# Nanobody edits at a helix and loop site on Ptr2

The site on Ptr2, an HTH-type transcriptional regulator from Candidatus Micrarchaeota, posed a mixed chemical problem. Greasy side chains on a helix and nearby loops lay beside a histidine and lysines, so a binder had to cover nonpolar surface while accommodating polar groups. All structures and binding outcomes here were computed, and none was measured.

Target sequence: MLDSSDLKIIHLMLSNSRITLSEIAKVLHISQPAVQKRIQRLKSIGVITGSTILLNQSKIGWKHAFVVVNADRDKYQSVIASVRKLPMITAVYQTTGPYAIAIEIVGPAGVVNGVITHIEKIKGVRDYCPISFIEKVV

Starting nanobody: QVQLVESGGGLVQPGGRLRLSCAASGFTSDNIYVQWYRQSPGTERELVAAIFTGDGTTDYGDSVKGRFTISRDNAKTTVYLEMNSLKPEDTATYYCSAWEGFNQYWGRGTQVTVSS

The predicted pose of the binder on its target:
Amino acid sequence: MLDSSDLKIIHLMLSNSRITLSEIAKVLHISQPAVQKRIQRLKSIGVITGSTILLNQSKIGWKHAFVVVNADRDKYQSVIASVRKLPMITAVYQTTGPYAIAIEIVGPAGVVNGVITHIEKIKGVRDYCPISFIEKVV
Amino acid sequence: QVQLVESGGGLVQPGGRLRLSCAASGFTSDNIYVQWYRQSPGTERELVAAIFTGDGTTDYGDSVKGRFTISRDNAKTTVYLEMNSLKPEDTATYYCSAWEGFNQYWGRGTQVTVSS
Repeated sequence: MLDSSDLKIIHLMLSNSRITLSEIAKVLHISQPAVQKRIQRLKSIGVITGSTILLNQSKIGWKHAFVVVNADRDKYQSVIASVRKLPMITAVYQTTGPYAIAIEIVGPAGVVNGVITHIEKIKGVRDYCPISFIEKVV
Repeated sequence: QVQLVESGGGLVQPGGRLRLSCAASGFTSDNIYVQWYRQSPGTERELVAAIFTGDGTTDYGDSVKGRFTISRDNAKTTVYLEMNSLKPEDTATYYCSAWEGFNQYWGRGTQVTVSS
């Protein structure tokens, strides 16, 4: 189980993943080696799975979109397999609600638009709804 | 190593026909997204046509709809652009591009000149 120090480390890193061990240690009032051990443990048990960058996609001319799809139940895995082969797929989720699969796409508008059009035509897709982000509000 | 090699460019009269080829090799996926672009000096590259090689899904730029056809061979390693009813405005260097995952690859281009 995670203790309060572990949760505080996570919250600090969510705000700034480049935060130093020294800065964390000051906030928690523990040694830098103790912070490092906690972070290593969080990675080893799979709580921290990686890190990435946040992008302002509009400044580089990229589109950020979701496509939600409904598929025949016996076609879920084949639809997912087809989607995994497409360029610029950043995530695929199985979901609850009226659509069973949510697909996140990030990249240049030309390739994103082509991928969205392709998803509509995948065998087993019964219905789909592309969702383009207008603006990130928070 | 990924390679794209264009061929089939040349000089043709208005109203004529050309067929461009893009030979693709070194890709690990059996469904790659191949695009033809063109560029005249002093202009931005323009998307001409696109195809997913796995299932043959296609798309076309507005300026070439009905005149150009993109296709692939049975082995899905060569993509063709059949250009009919060519106009002087189609004069450009034509580039083959392919997407696999997050990577985009480019060929060296082939020149098409439409002139009387």

Numbering runs sequentially along each chain, not by an antibody scheme. Every edit was made in the nanobody.

Design 1. F52W/T57Q/T58S altered CDR2. Phe52 had rested on target Leu86, Pro87, Gly114, Val115 and His118, Thr57 on His118 and Lys121, and Thr58 made no lasting contact. The modelled edits appeared to enhance binding, and this design became the current lead. Trp52 covered the same patch, plausibly more fully, while binder Gln57 and Asn31 replaced Asp55 as hydrogen-bond partners of His118. Binder Tyr33 also reached Gly114, and Phe102 reached Ile89. No single edit could be credited.

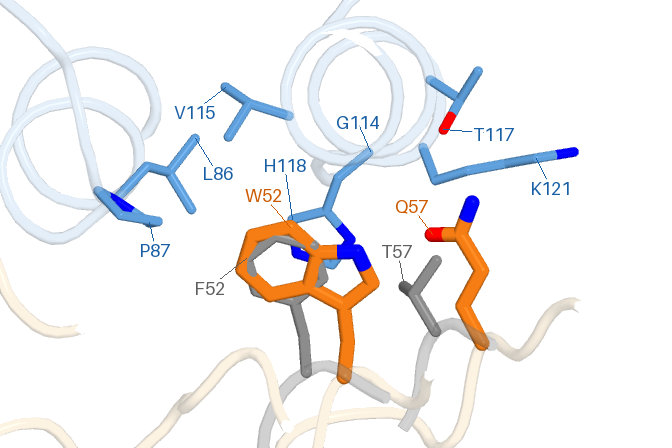
F52W/T57Q near target Pro87, Gly114 and His118, with old side chains gray, new ones orange and target residues blue. Here and below, any dashes link polar atoms that lie close in one sampled model; the text follows the consensus of the predictions, so the two can differ.

Design 2. W52L/Q57T replaced the indole on that patch and the amide bonded to target His118. The pair left the nanobody a far weaker predicted binder than the current lead, with no reliable pose. Since Thr57 had been tolerated at the start, the likelier cause was Leu52, which lacks a broad, flat ring.

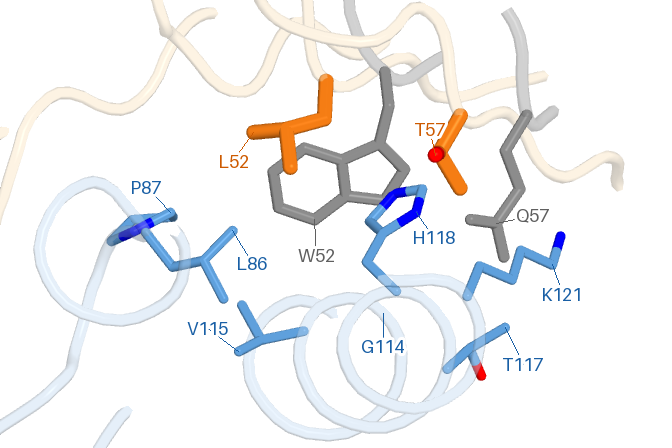
W52L/Q57T with target Leu86, Pro87, Val115 and His118.

Design 3. Y33S/Q57H changed the CDR1 tyrosine lying on target Val111 and Gly114, along with Gln57, a partner of His118. In the model, this rendered the nanobody much less sticky, and its placement was uncertain. Glycine leaves a helix surface open to a ring, and serine was probably too small to cover it, although His57 may have contributed.

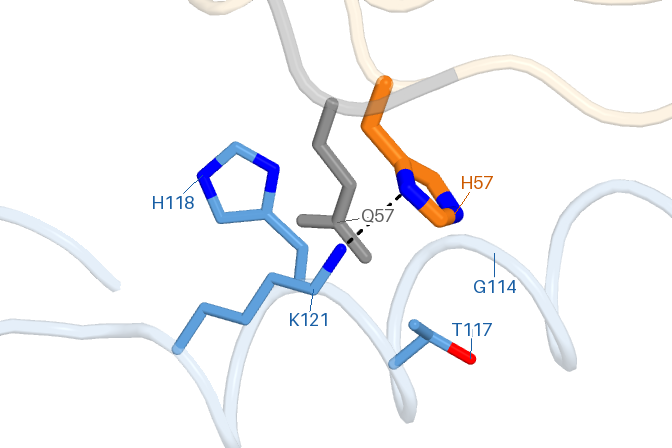
Q57H beside target Thr117, His118 and Lys121.

Design 4. N31K/Q57L replaced both amides that hydrogen-bonded to target His118. Compared with the current lead, it was predicted to reduce affinity sharply. No dependable pose emerged. Leucine cannot hydrogen-bond through its side chain, and lysine may have been unwelcome near an already basic surface.

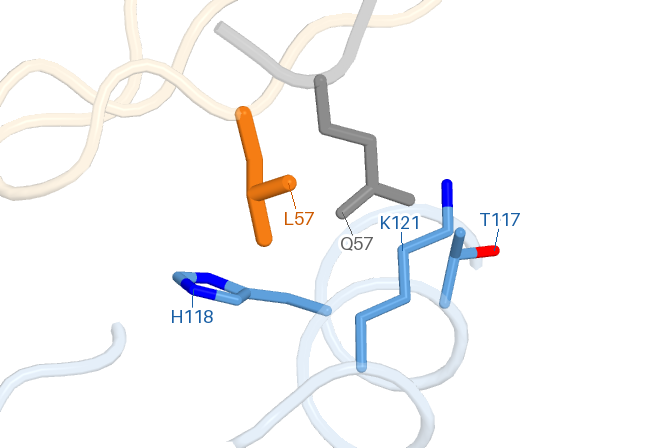
Q57L near target Thr117, His118 and Lys121.

Design 5. Q57S/G101R/F102R altered the His118 partner and the CDR3 loop, where Gly101 had bonded backbone to backbone with target Met88 and Phe102 had covered Met88, Ile89 and Thr90. The computed result was a large loss in affinity. Arg101 kept the backbone bond, and Arg102 touched Met88 and bonded to the Val106 backbone, but left Ile89 and Thr90. Ser57 only grazed His118 and Lys121. The new bond apparently did not repay the lost contacts.

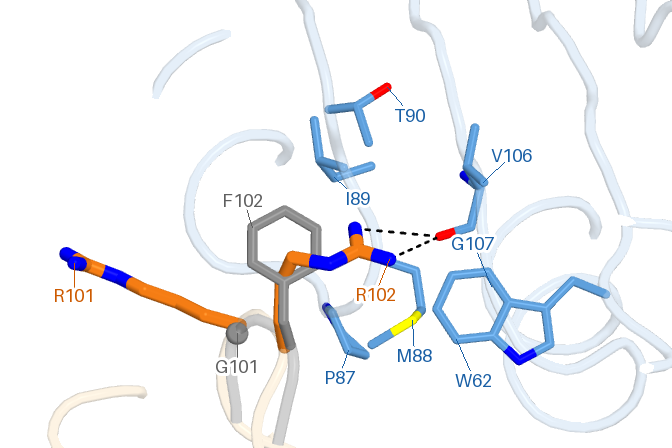
G101R/F102R around target Met88, Ile89, Thr90 and Val106.

Design 6. N31P/Y33L/F102H changed a partner of target His118, the ring on Val111 and Gly114, and the ring on Met88 to Thr90. The variant was expected to bind far more weakly than the current lead. It could not be placed reliably, so the cause stayed unresolved, though proline offers no side-chain hydrogen bond and histidine is more polar than phenylalanine.

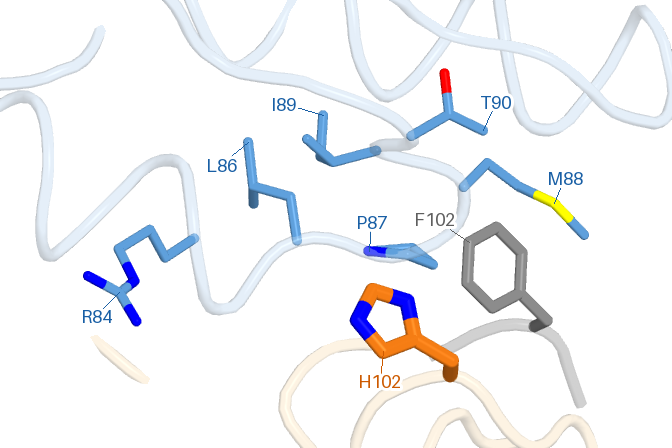
F102H beside target Met88, Ile89 and Thr90.

Design 7. W52H/Q57W/F102K replaced the rings on target Pro87 and Met88 and the amide at His118. As modelled, it impaired binding severely and gave no trustworthy pose. A smaller polar ring and a charged chain probably suited the greasy surface poorly, and tryptophan at 57 may not have fitted.

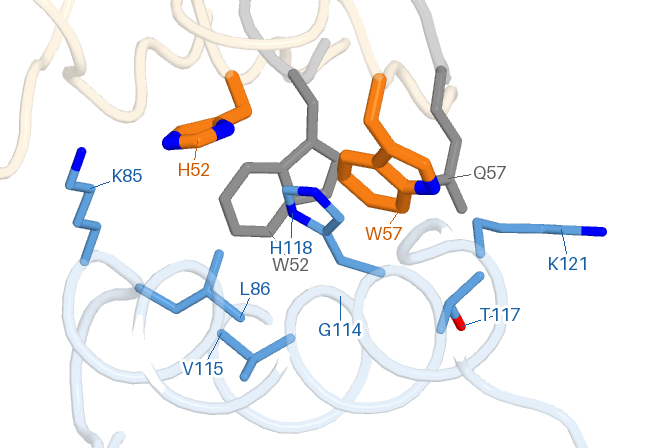
W52H/Q57W with target Leu86, Val115, His118 and Lys121.

Design 8. D55Y/F102Y changed Asp55, which only brushed target His118, and added a hydroxyl to the ring on Met88, Ile89 and Thr90. This left a weaker predicted binder than the current lead. The pose shifted, with Tyr55 on Leu86 and His118, and Tyr102 on Trp62, Met88 and Pro108. Binder Trp52 left Leu86 but gained Val111 and a bond to the Gly114 backbone. The salt bridge from binder Asp30 to Lys85 disappeared, as did Asn31's bond to His118. The added bulk may have displaced the nanobody from a better fit.

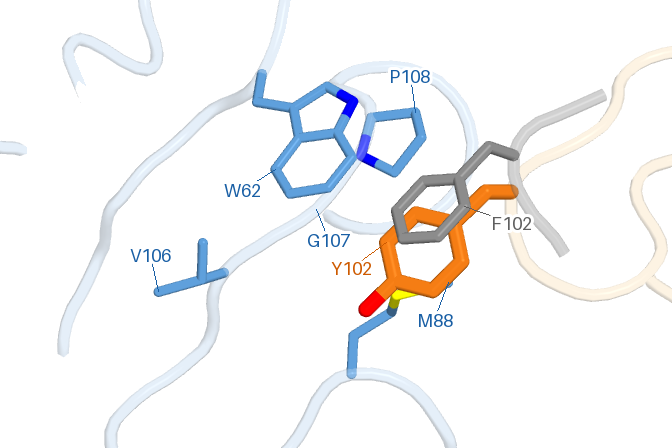
F102Y near target Trp62, Met88 and Pro108, with the old binder laid onto the new pose.

Design 9. S29D/Q57N put an acid in place of CDR1 Ser29, at the fringe of target Lys85, and shortened the amide bonded to His118. The nanobody became less sticky in the prediction. Asp29 hardly met Lys85, and the Asp30 salt bridge was lost, although Trp52 gained a bond to the Gly114 backbone. Asn57 bonded to Lys121 instead of His118, suggesting that side-chain length helped select the partner.

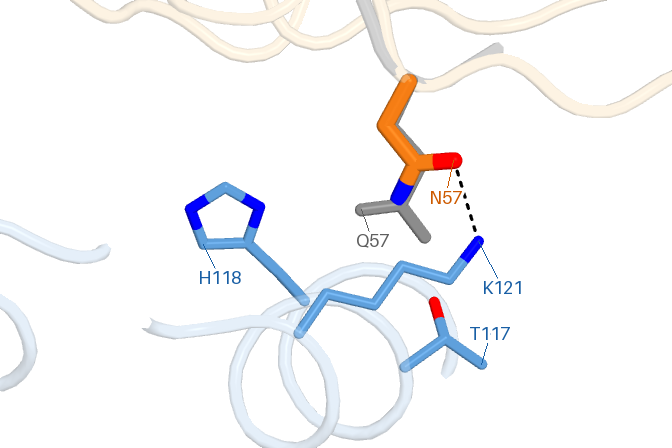
Q57N beside target Thr117, His118 and Lys121.

Design 10. S29D/Q35H changed two marginal CDR1 residues, Ser29 near target Lys85 and Gln35 near Gly110. Relative to the current lead, it was predicted to reduce affinity. Asp29 lay against Lys85 without forming a salt bridge, Asp30 again lost its own, and His35 only skimmed Val111. An extra acid seemed to buy no extra charge pairing.

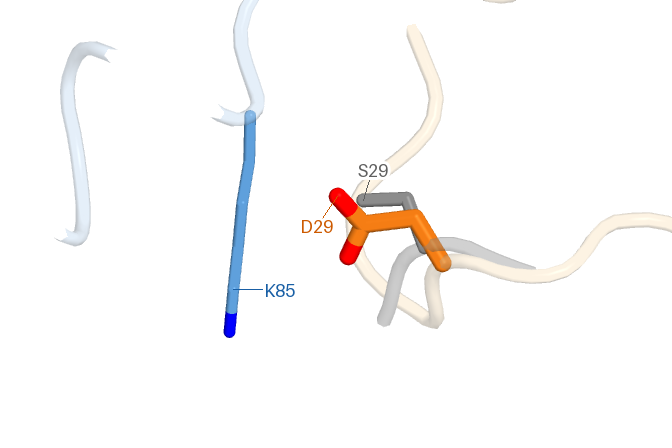
S29D next to target Lys85.

Design 11. S29Y/W52F/G101E altered the serine near target Lys85, the indole on the Leu86 and Val115 patch, and the glycine bonded to Met88. The calculation returned a loss in affinity. Tyr29 found no stable partner, Phe52 covered the same residues as tryptophan, and Glu101 lost the backbone bond. Asp55 displaced Asn31 and Gln57 as the hydrogen-bond partner of His118, and the Asp30 salt bridge broke. Arg101 had kept the backbone bond, so merely adding a side chain there did not explain its loss.

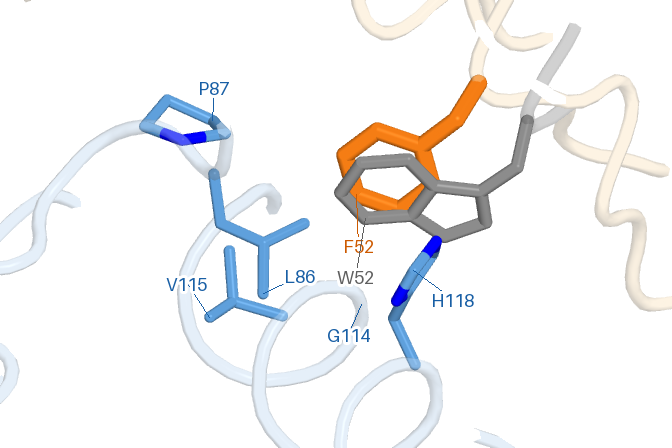
W52F against target Leu86, Pro87, Gly114, Val115 and His118.

Design 12. N31L/Y33Q/F102Y replaced an amide bonded to target His118 and the rings on Val111 and Met88. Much weaker binding than the current lead was expected, and no pose was credible. Tyr102 had allowed a pose in design 8, which cast more suspicion on the CDR1 edits and their loss of a hydrogen bond and a ring.

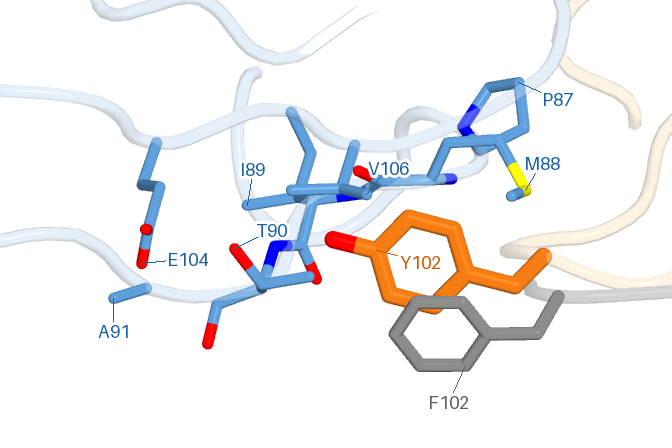
F102Y near target Met88, Ile89 and Thr90, with the variant laid onto the earlier design's pose.

Design 13. Y33I/F102L exchanged the rings on target Val111 and Gly114 and on Met88 to Thr90 for branched aliphatic chains. The modelled pair appeared to impair binding greatly, leaving the placement unsettled. Both replacements were greasy, so ring shape or size probably mattered at one position or both.

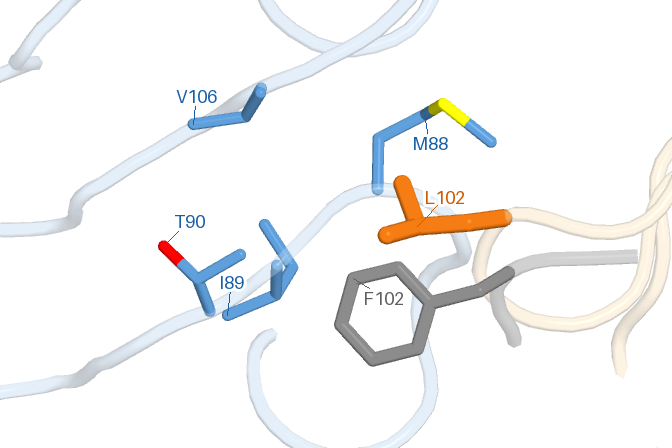
F102L with target Met88, Ile89, Thr90 and Val106.

Design 14. Y33D/F102Y changed the same rings, over target Val111 and Met88, to an acid and a phenol. The result was a far weaker predicted binder with no convincing pose. Given design 8, Asp33 was the likelier cause, since it would cover little and bring charge to a nonpolar surface.

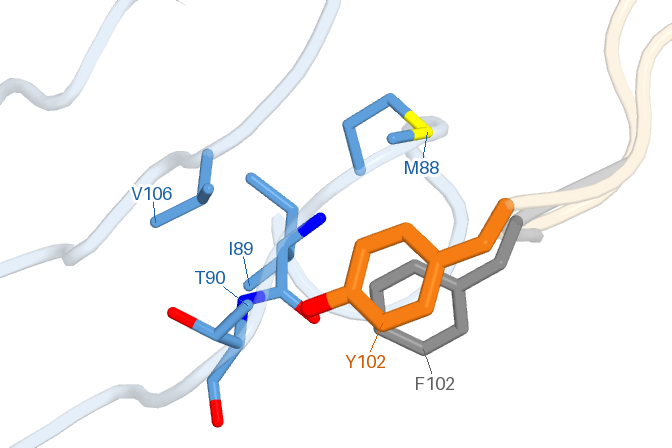
F102Y near target Met88, Thr90 and Val106, with the variant laid onto the earlier design's pose.

Design 15. S29L/D55N changed residues that only brushed target Lys85 and His118, respectively. In the model, it rendered the nanobody stickier, and it became the current lead. Leu29 lay against Lys85, presumably along its hydrocarbon stem, while Asn55 stayed peripheral. Binder Trp52 and Gln57 gained hydrogen bonds to the backbones of Gly114 and Thr117. The Asp30 salt bridge vanished here too, so its loss alone was unlikely to explain the earlier declines. The two edits were not tested separately.

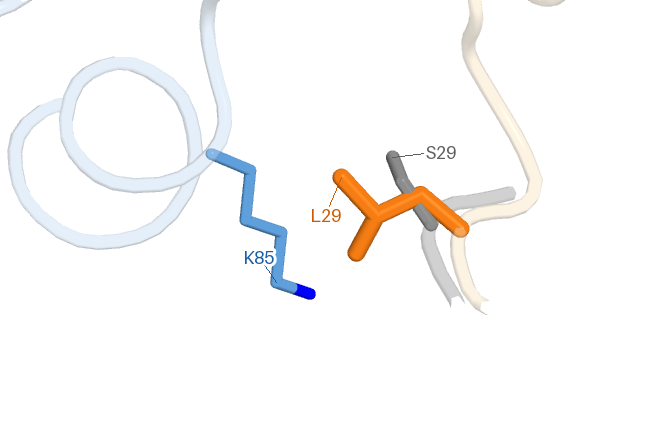
S29L next to target Lys85.

Design 15 was the best overall, carrying S29L/F52W/D55N/T57Q/T58S. It was predicted to bind far better than the start, with moderate confidence in its interface.

Final nanobody: QVQLVESGGGLVQPGGRLRLSCAASGFTLDNIYVQWYRQSPGTERELVAAIWTGNGQSDYGDSVKGRFTISRDNAKTTVYLEMNSLKPEDTATYYCSAWEGFNQYWGRGTQVTVSS

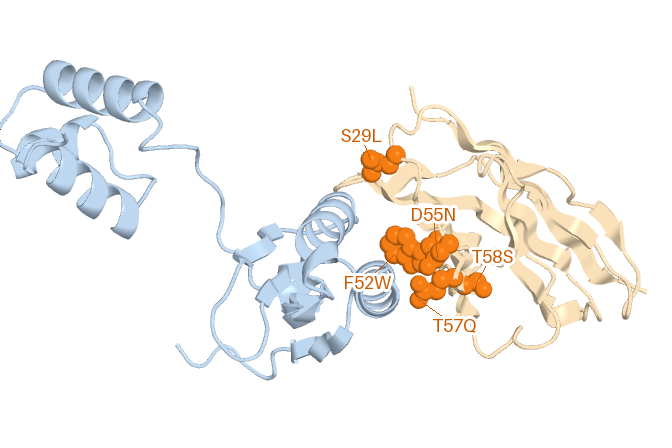
The final complex, with the target pale blue, the binder pale orange and side chains that differ from the start as orange spheres.

For this target, the predictions favored aromatic cover of the nonpolar surface: binder Tyr33 on Val111 and Gly114, Trp52 (or phenylalanine) across Leu86, Pro87, Val115 and His118, and Phe102 on Met88 and Ile89. Binder Trp99, never edited, covered Pro87, Met88, Pro108 and Val111, while Gly101 bonded to the Met88 backbone. At the polar rim, they favored neutral amides, Asn31 and Gln57, for target His118, with Asn55 nearby and Leu29 against Lys85. They disfavored aliphatic or polar replacements for the rings, an acid at 29 and added charge in CDR3. Because edits always came in groups, each positional preference remained an inference.